The starting design was a 72-residue minibinder set against a universal stress protein from Opitutaceae. Nothing was tested in a lab: the structures and all effects on binding are a model's predictions.

Target sequence: MKTILTPVDFSAISKAVVKSAAELARSLNARLILMHVVQPPVITSEYGAVMANIQEIVALSEKTAARHLELMVHKLQAAGLETSSVLLTGSPTLQIVDQAKKLDASFVVLGSHGHSALYDLLAGSTASGVLKKSPCPVVVIPPATTKKKRR

Starting binder: MSDFPLLEEVVEVVEKKFKEKFDPESDKEFKFRYYKGGKVIAEATAKRASEDDPFLIVNFGKFYIIIRVEEN

Here is the predicted structure of the unmutated complex.
Amino acid sequence: MKTILTPVDFSAISKAVVKSAAELARSLNARLILMHVVQPPVITSEYGAVMANIQEIVALSEKTAARHLELMVHKLQAAGLETSSVLLTGSPTLQIVDQAKKLDASFVVLGSHGHSALYDLLAGSTASGVLKKSPCPVVVIPPATTKKKRR
Amino acid sequence: MSDFPLLEEVVEVVEKKFKEKFDPESDKEFKFRYYKGGKVIAEATAKRASEDDPFLIVNFGKFYIIIRVEEN
């Protein structure tokens, strides 16, 4: 059975991406795996109280993300899709690529801010890092509601 | 989204055409259009990013597929 891996950040754009990923999974008779990566704060302090506060913030973020993932998975399962989720902490680019390898994903589904795949490669975002390193094809979903000709 | 049922078919054909035509020692661009029912379903190009392996960019209109390809 093929696997579709879809990173999510719980935004409205992410929900639209998940809708497209679900349609792809249905057309392929594939399972859909949602994933979220919690990013810890980039700067740590030598002060112990600051370190303890950072760990507590990360733990709360993980708990919140897990609840959001469960709700999304249940909605998709109720719609008849074979769905599960993975919650990770760390660098989004590294975790997405690693999970795509571990799961033997057939596709990774990402959103973009524009309609050009070249722009995404040059932007230096998490999406750009995944596009450069992904072990499988990447489906990129551009924004649908604001697509008009630019001047 | 009627294009998703054709996705694997298009990707397979595009990858095959890429392997037939693309020369990794050349800067010649690859372009390919996939038709069905007289309509363009997808347009594929290949690009190099610096010294990295080339990418196939397959544009279905509503979405893109980007494929890292291994050179033979």
């Amino acid at each position: 059975m093929k696997t579709i891996l879809t990173p999510v950040d719980f935004s409205a754009i992410s929900k639209a991406v998940v809708k497209s990923a679900a349609e792809l999974a249905r057309s392929l008779n594939a399972r859909l795996i949602l994933m979220h990566v919690v990013q810890p704060p980039v700067i740590t302090s030598e002060y112990g109280a600051v370190m303890a506060n950072i760990q507590e913030i990360v733990a709360l973020s993980e708990k919140t993300a897990a609840r959001h993932l469960e709700l999304m998975v249940h909605k998709l399962q109720a719609a008849g899709l074979e769905t599960s989720s993975v919650l990770l902490t760390g660098s989004p680019t590294l975790q997405i690529v690693d999970q795509a390898k571990k799961l033997d994903a057939s596709f990774v589904v990402l959103g973009s801010h524009g309609h050009s795949a070249l722009y995404d490669l040059l932007a230096g975002s998490t999406a750009s890092g995944v596009l450069k390193k992904s072990p499988c094809p990447v489906v990129v979903i551009p924004p649908a509601t604001t697509k008009k000709k630019r001047r | 989204m009627s294009d998703f049922p054709l996705l694997e078919e298009v990707v397979e054909v595009v990858e095959k055409k890429f392997k037939e035509k693309f020369d990794p020692e050349s800067d010649k661009e690859f372009k390919f259009r996939y038709y069905k029912g007289g309509k363009v379903i997808a347009e594929a190009t290949a690009k190099r990013a610096s010294e990295d392996d080339p990418f196939l960019i397959v544009n279905f209109g509503k979405f893109y597929i980007i494929i890292r390809v291994e050179e033979n």

The binder held on in two main places. Its first helix lay against the target's Glu23, Leu24, Ser27, Leu28 and Phe107. Its fourth strand ran alongside a target strand, with backbone hydrogen bonds from binder Tyr64 to target Val140 and from binder Ile66 to target Val138. Each step made three swaps in the best design so far and was compared with it.

## Step 1

Phe4Tyr + Pro5Tyr + Leu7Tyr changed three helix residues that rested, respectively, on the target's Glu23 and Leu24, its Ser27 and its Phe107. The variant was predicted to lose affinity. Tyr4 shifted toward target Leu28 and Phe107, while binder Glu8 lost its packing on target Lys2 and Leu28. Three large rings may have crowded the helix.

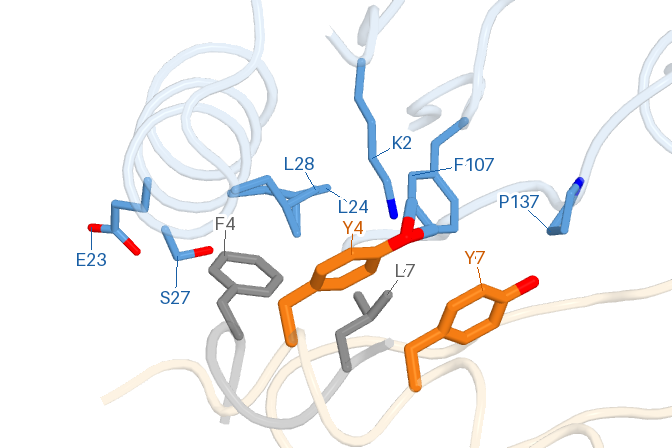
Phe4Tyr and Leu7Tyr near target Leu24, Leu28 and Phe107, with old side chains gray, new ones orange and target residues blue. Throughout, dashed lines are the polar contacts of just the one model drawn; the text counts only contacts that most of the models share.

## Step 2

In Ile57Thr + Lys62Gln + Arg68Lys, Ile57 had no steady contact, Lys62 grazed target Pro142, and Arg68 hydrogen-bonded to the backbone of target Lys132. Modelled engagement fell sharply. No reliable pose emerged, so the cause stayed unclear.

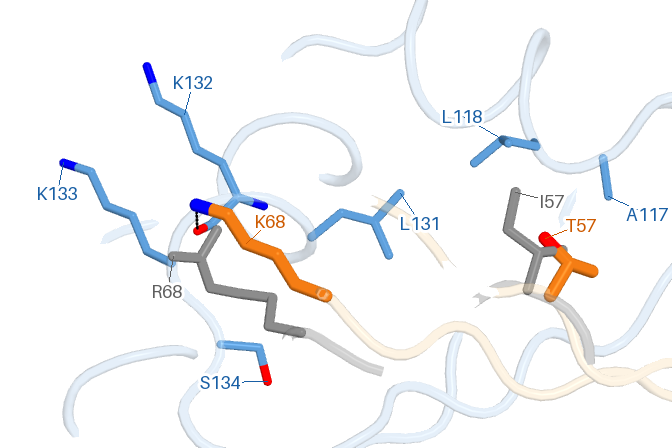
Arg68Lys and Ile57Thr with target Leu118, Leu131 and Lys132.

## Step 3

Phe63Tyr + Ile67Leu + Arg68Leu altered residues touching the target's Val139, Pro137 and Lys132, in that order. The prediction was a major setback. The binder could not be placed with confidence; trading strand-friendly isoleucine for leucine may have contributed.

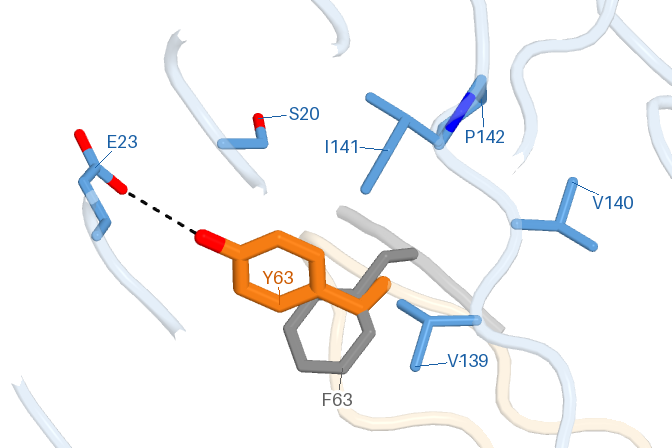
Phe63Tyr beside target Val139, Val140 and Pro142.

## Step 4

Leu7Trp + Glu8Phe + Ile67Val replaced Leu7 on target Phe107, Ile67 on target Pro137, and Glu8, which lay on target Leu28 and formed a salt bridge with target Lys2. The modelled binder became far less sticky. Its position was uncertain, but two bulky aromatics may have overfilled the helix interface.

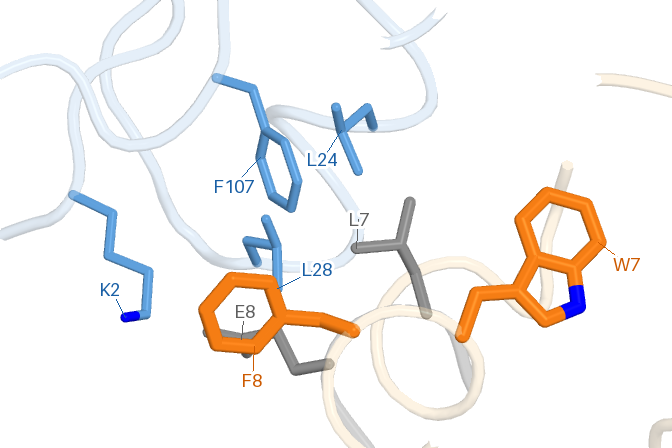
Glu8Phe and Leu7Trp with target Lys2, Leu28 and Phe107.

## Step 5

Phe4Ala + Pro5Tyr + Glu8Leu changed the helix's contacts with the target's Glu23, Leu24, Ser27, Lys2 and Leu28. Predicted affinity went down. Ala4 now sat on target Ser27 and Leu28, Leu8 on target Leu28 and Phe107, and Tyr5 held nothing steadily. Alanine was probably too small to stand in for the ring.

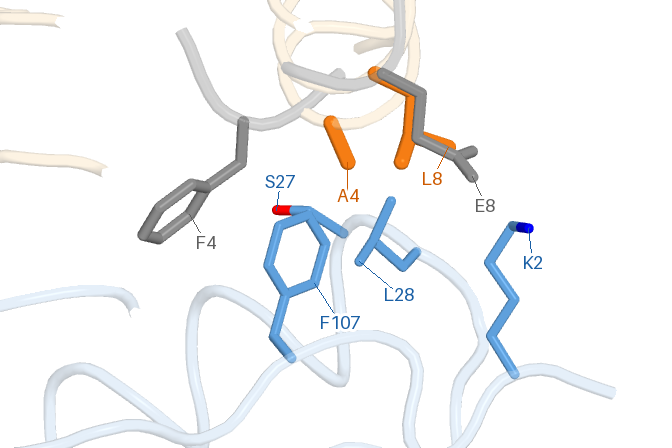
Phe4Ala and Glu8Leu near target Ser27, Leu28 and Phe107, with the old binder laid onto the new pose.

## Step 6

In Val11Ile + Ile66Val + Arg68Pro, Val11 had no steady partner, Ile66 lay on target Leu131 and Val140, and Arg68 bonded to target Lys132's backbone. Computed binding was better, and all three swaps were carried forward.

Ile11 reached target Phe107, Val66 kept the backbone bond and target Leu131, and Pro68 settled on target Cys136 and Pro137. Binder Tyr64 also gained target Ala117. The added nonpolar contact plausibly outweighed arginine's hydrogen bond, though no swap could be credited alone.

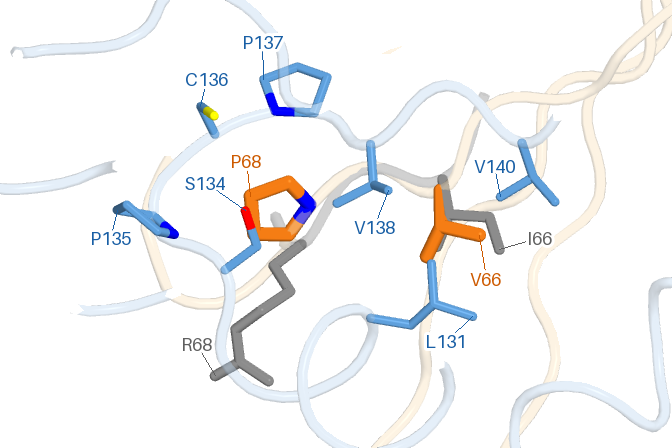
Ile66Val and Arg68Pro with target Leu131, Cys136, Pro137 and Val138.

## Step 7

Glu25Lys + Val58Met + Lys62Asp involved two residues without steady contacts, and Lys62, which brushed target Pro142. The variant was predicted to lose much of its affinity. None of the new side chains gained a partner. Binder Asp53 found a salt bridge to target Lys132, but Pro68 left target Cys136 and Pro137, and Tyr64 lost its packing on target Val140, suggesting an indirect disturbance of the strand.

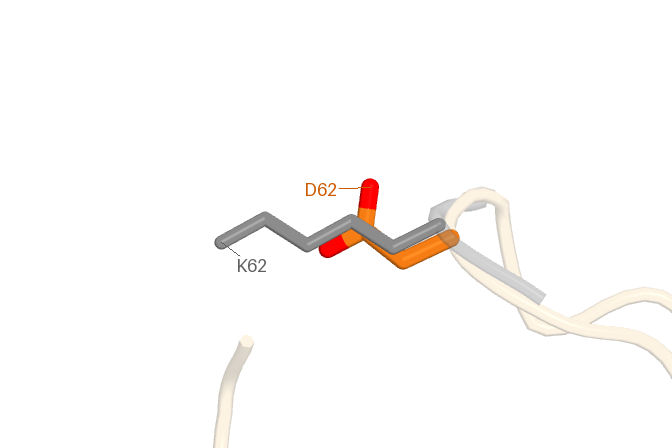
Lys62Asp, with no target residue close enough to be drawn.

## Step 8

Glu8Gly + Ile11Val + Lys47Arg changed Glu8, then on target Lys2, Leu28 and Phe107; Ile11, also on Phe107; and Lys47, which had no steady contact. Predicted engagement was greatly reduced. Gly8 only skimmed target Phe107, Val11 moved to target Pro137, and Arg47 grazed target Leu118. Smaller side chains probably left Phe107 poorly covered, and glycine may have loosened the helix.

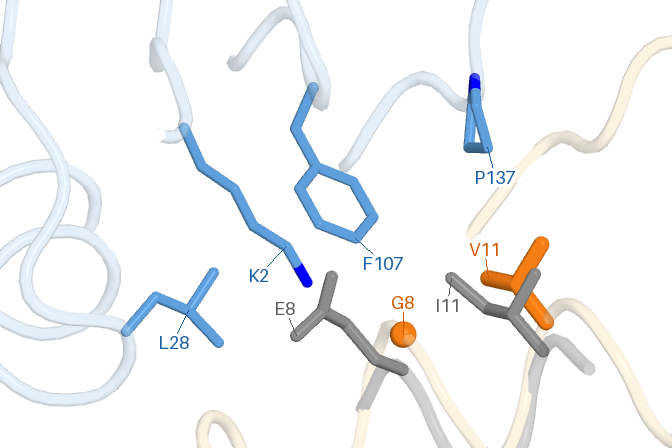
Glu8Gly and Ile11Val near target Leu28, Phe107 and Pro137.

## Step 9

Glu8Asp + Lys47Gln + Ala49Asp changed the same Glu8 and Lys47, plus Ala49, which lightly touched target Leu122. In the model this was a neutral change, and it was not kept. Asp8 retained the salt bridge to target Lys2 but not the packing, and the other two made no steady contact. Binder Phe55 gained target Leu131, perhaps offsetting the loss.

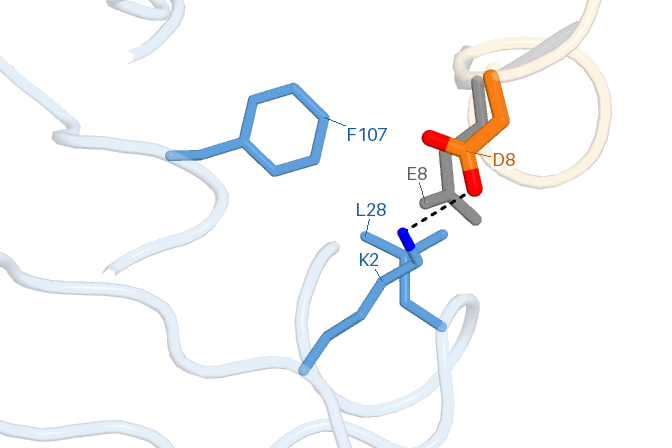
Glu8Asp with target Lys2, Leu28 and Phe107.

## Step 10

In Phe4Leu + Lys47Asp + Val66Leu, Phe4 covered target Ser20, Glu23 and Leu24, Lys47 had no steady partner, and Val66 sat on target Leu131. The binder was predicted to be much less sticky, with no dependable pose. Leucine may suit the paired strand less well than valine, which branches next to the backbone.

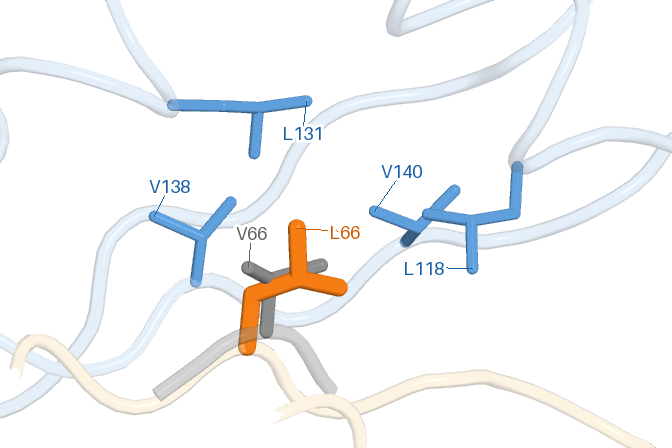
Val66Leu among target Leu131, Val138 and Val140.

## Step 11

Leu7Glu + Lys47Met + Phe55Ser replaced Leu7 on target Leu24 and Phe107, the unengaged Lys47, and Phe55 on target Leu121. Computed affinity dropped steeply. Met47 reached target Leu118, but Glu7 merely brushed target Leu28 and Ser55 had no steady contact. Polar side chains were probably a poor match for these greasy patches.

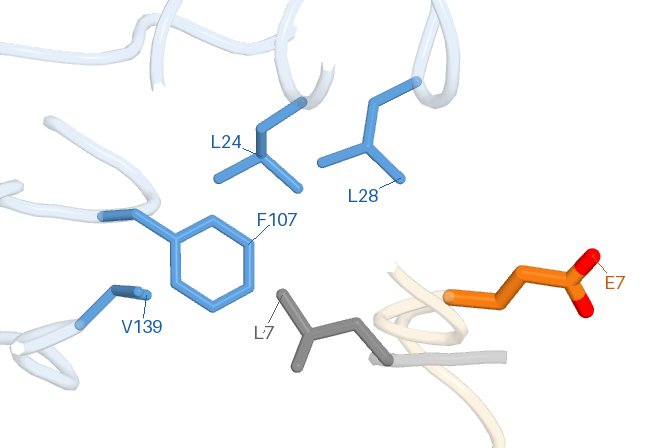
Leu7Glu near target Leu24, Leu28 and Phe107.

## Step 12

In Met1His + Lys62Leu + Pro68Thr, Met1 and Lys62 grazed target Glu23 and Pro142, respectively, while Pro68 rested on target Cys136 and Pro137. Modelled binding was far worse. The first two contacts stayed faint, and Thr68 only skimmed target Leu131. Binder Tyr64 gained a hydrogen bond to target His115's backbone but lost its packing on target Val140. Losing proline's fit was a plausible cause.

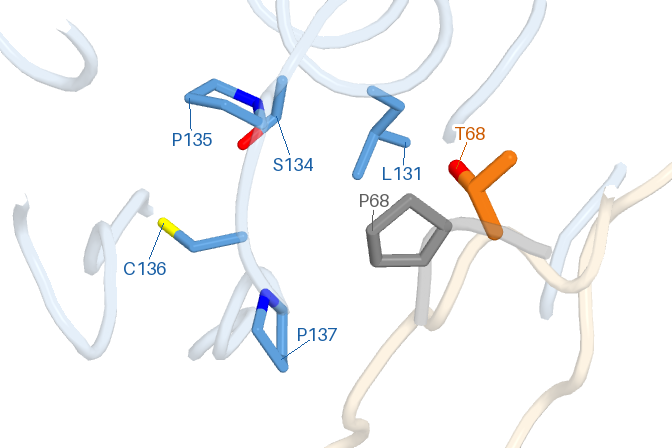
Pro68Thr with target Leu131, Cys136 and Pro137.

## Step 13

Met1Asn + Phe55Leu + Ile67Val changed Phe55 on target Leu121 and two faint contacts, Met1 with target Glu23 and Ile67 with target Pro137. The variant was expected to lose a great deal of affinity. Leu55 met target Leu131 and Lys132, Val67 settled on target Pro137, and binder Phe63 left target Val139. These contacts did not explain so large a drop.

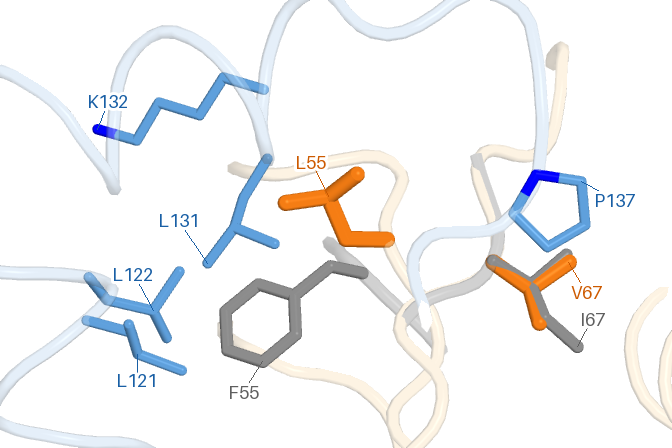
Phe55Leu and Ile67Val with target Leu121, Leu131, Lys132 and Pro137.

## Step 14

Phe4Leu + Glu8Arg + Val66Thr altered Phe4 on target Ser20, Glu23 and Leu24, Glu8 in its salt bridge with target Lys2, and Val66 on target Leu131. Predicted engagement fell heavily, and no trustworthy pose was found. Arginine could have repelled target Lys2, and threonine may have been too polar for target Leu131.

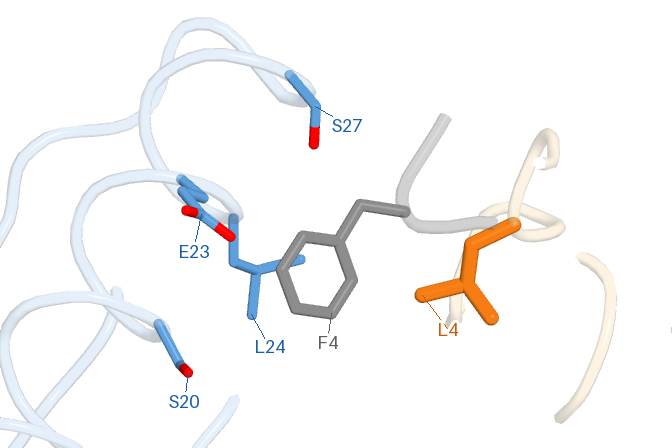
Phe4Leu near target Ser20, Glu23 and Leu24, with the variant laid onto the earlier design's pose.

## Step 15

In Leu7Phe + Pro68Asn + Glu71Ser, Leu7 lay on target Leu24 and Phe107, Pro68 on target Cys136 and Pro137, and Glu71 on nothing steadily. The computed result was a large setback. Phe7 kept leucine's partners, but binder Ile11 lost target Phe107, perhaps crowded out, and binder Asp3 came near the like-charged target Glu23. Asn68 hydrogen-bonded to target Lys132's backbone, apparently no substitute for proline's packing.

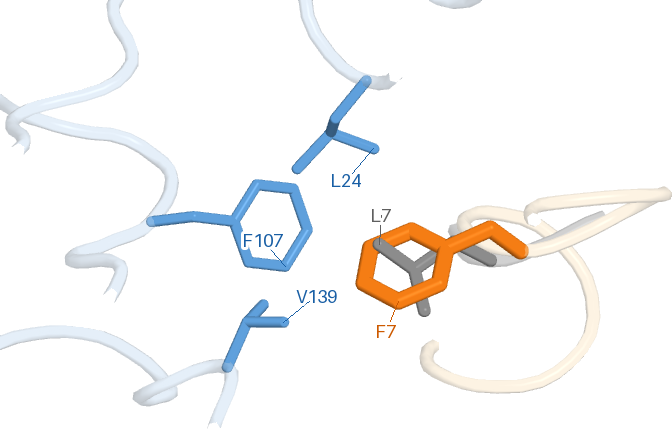
Leu7Phe with target Leu24, Phe107 and Val139.

## Step 16

Glu8Pro + Ala49Ile + Asp53Leu replaced Glu8 on target Lys2, Leu28 and Phe107, Ala49 at the edge of target Leu122, and Asp53, which had no steady contact. The modelled binder became stickier, and this was the new best design so far.

Pro8 touched only target Leu28, Ile49 reached target Leu118, and Leu53 had no steady partner. The salt bridge was evidently dispensable here, and new nonpolar contact may have made up for it.

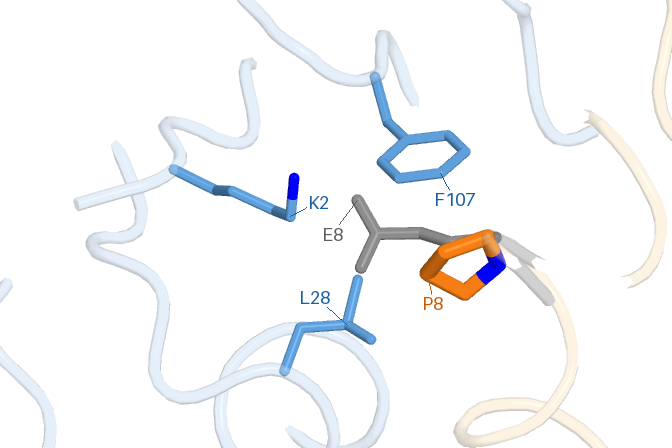
Glu8Pro near target Lys2, Leu28 and Phe107.

## Step 17

In Leu7Val + Pro54Ile + Ile65Val, Leu7 rested on target Phe107, Pro54 had no steady contact, and Ile65 lay on target Pro137. Predicted affinity went up, and the swaps were kept.

Val7 still held target Phe107, Ile54 stayed unengaged, and Val65 only brushed the target strand. Elsewhere, binder Tyr64 gained hydrogen bonds to the backbone of target Ala117 and Leu118, and Leu53 reached target Lys132, though Pro68 left target Cys136. The smaller valines may have let the binder seat better.

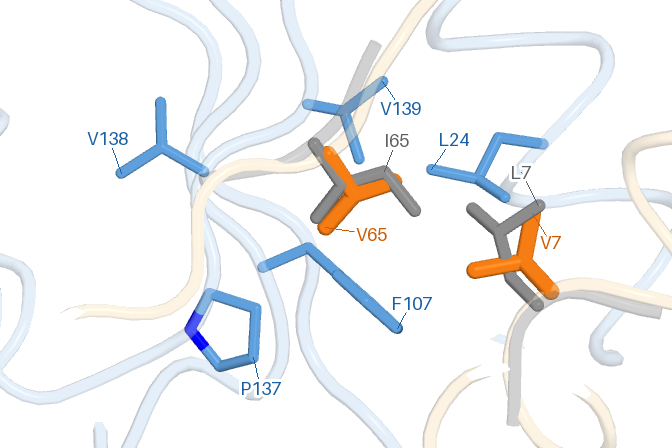
Ile65Val and Leu7Val with target Phe107, Pro137 and Val139.

## Step 18

Phe4Leu + Phe63Gln + Tyr64Glu changed Phe4 on target Ser20, Glu23 and Leu24, Phe63 skimming target Val139 through Pro142, and Tyr64, which contacted target Ala117, Leu118, Leu121 and Val140. Computed binding was worse. Leu4 lost target Leu24, while Gln63 remained a faint contact. Glu64 kept its hydrogen bonds to target Val140 and Ala117 but lost the one to Leu118, along with the ring's packing. Giving up aromatic surface was a likely cost.

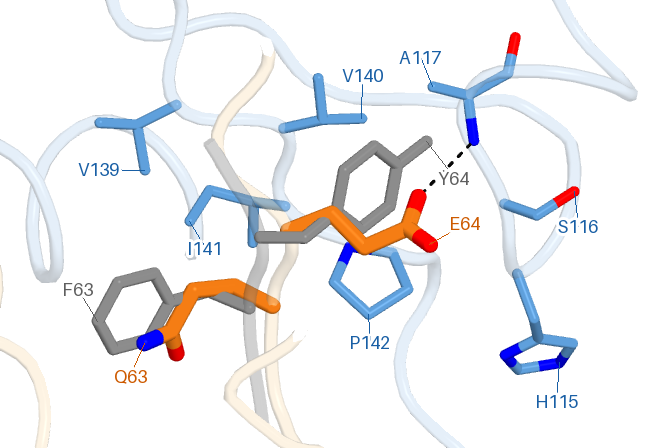
Tyr64Glu and Phe63Gln with target Ser116, Ala117 and Val140.

## What the predictions favor

The best design overall came from step 17 and also carried the swaps of steps 6 and 16. It had a confidently modelled interface and was predicted to bind far better than the start.

Final binder: MSDFPLVPEVIEVVEKKFKEKFDPESDKEFKFRYYKGGKVIAEATAKRISEDLIFLIVNFGKFYVVIPVEEN

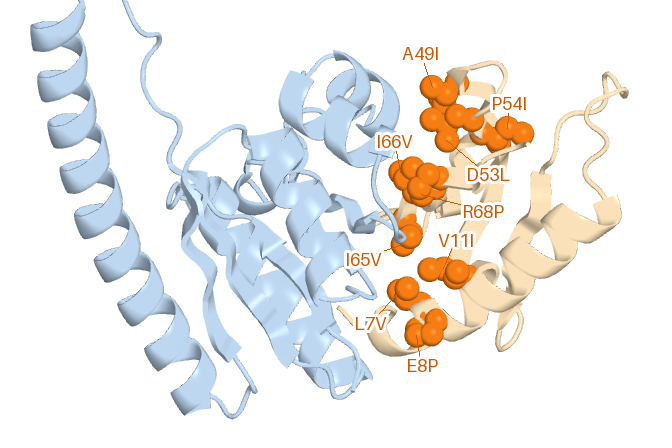
The final complex, with the target pale blue, the binder pale orange and side chains that differ from the start as orange spheres.

Because swaps came in groups, preferences at single positions are inferences. The predictions favor a strand paired with target Val138 and Val140, with binder Tyr64 supplying both packing and hydrogen bonds, valine at 66 against target Leu131, and Ile67 and Pro68 against target Pro137 and Ser134. Beside it, they favor binder Phe55 covering target Leu118, Leu122, Leu131 and Lys132, supported by Lys47, Leu53 and Ile57.

On the binder's helix, they favor phenylalanine at 4 over target Leu24, compact prolines at 5 and 8 against target Ser27 and Leu28, and valine at 7 with isoleucine at 11 around target Phe107. They weigh against aromatics or glutamate at 7, polar side chains at 55, 66 or 68, and giving up the rings at 4 and 64. Overall, the predictions favor well-fitted nonpolar side chains around a paired strand over extra bulk or salt bridges.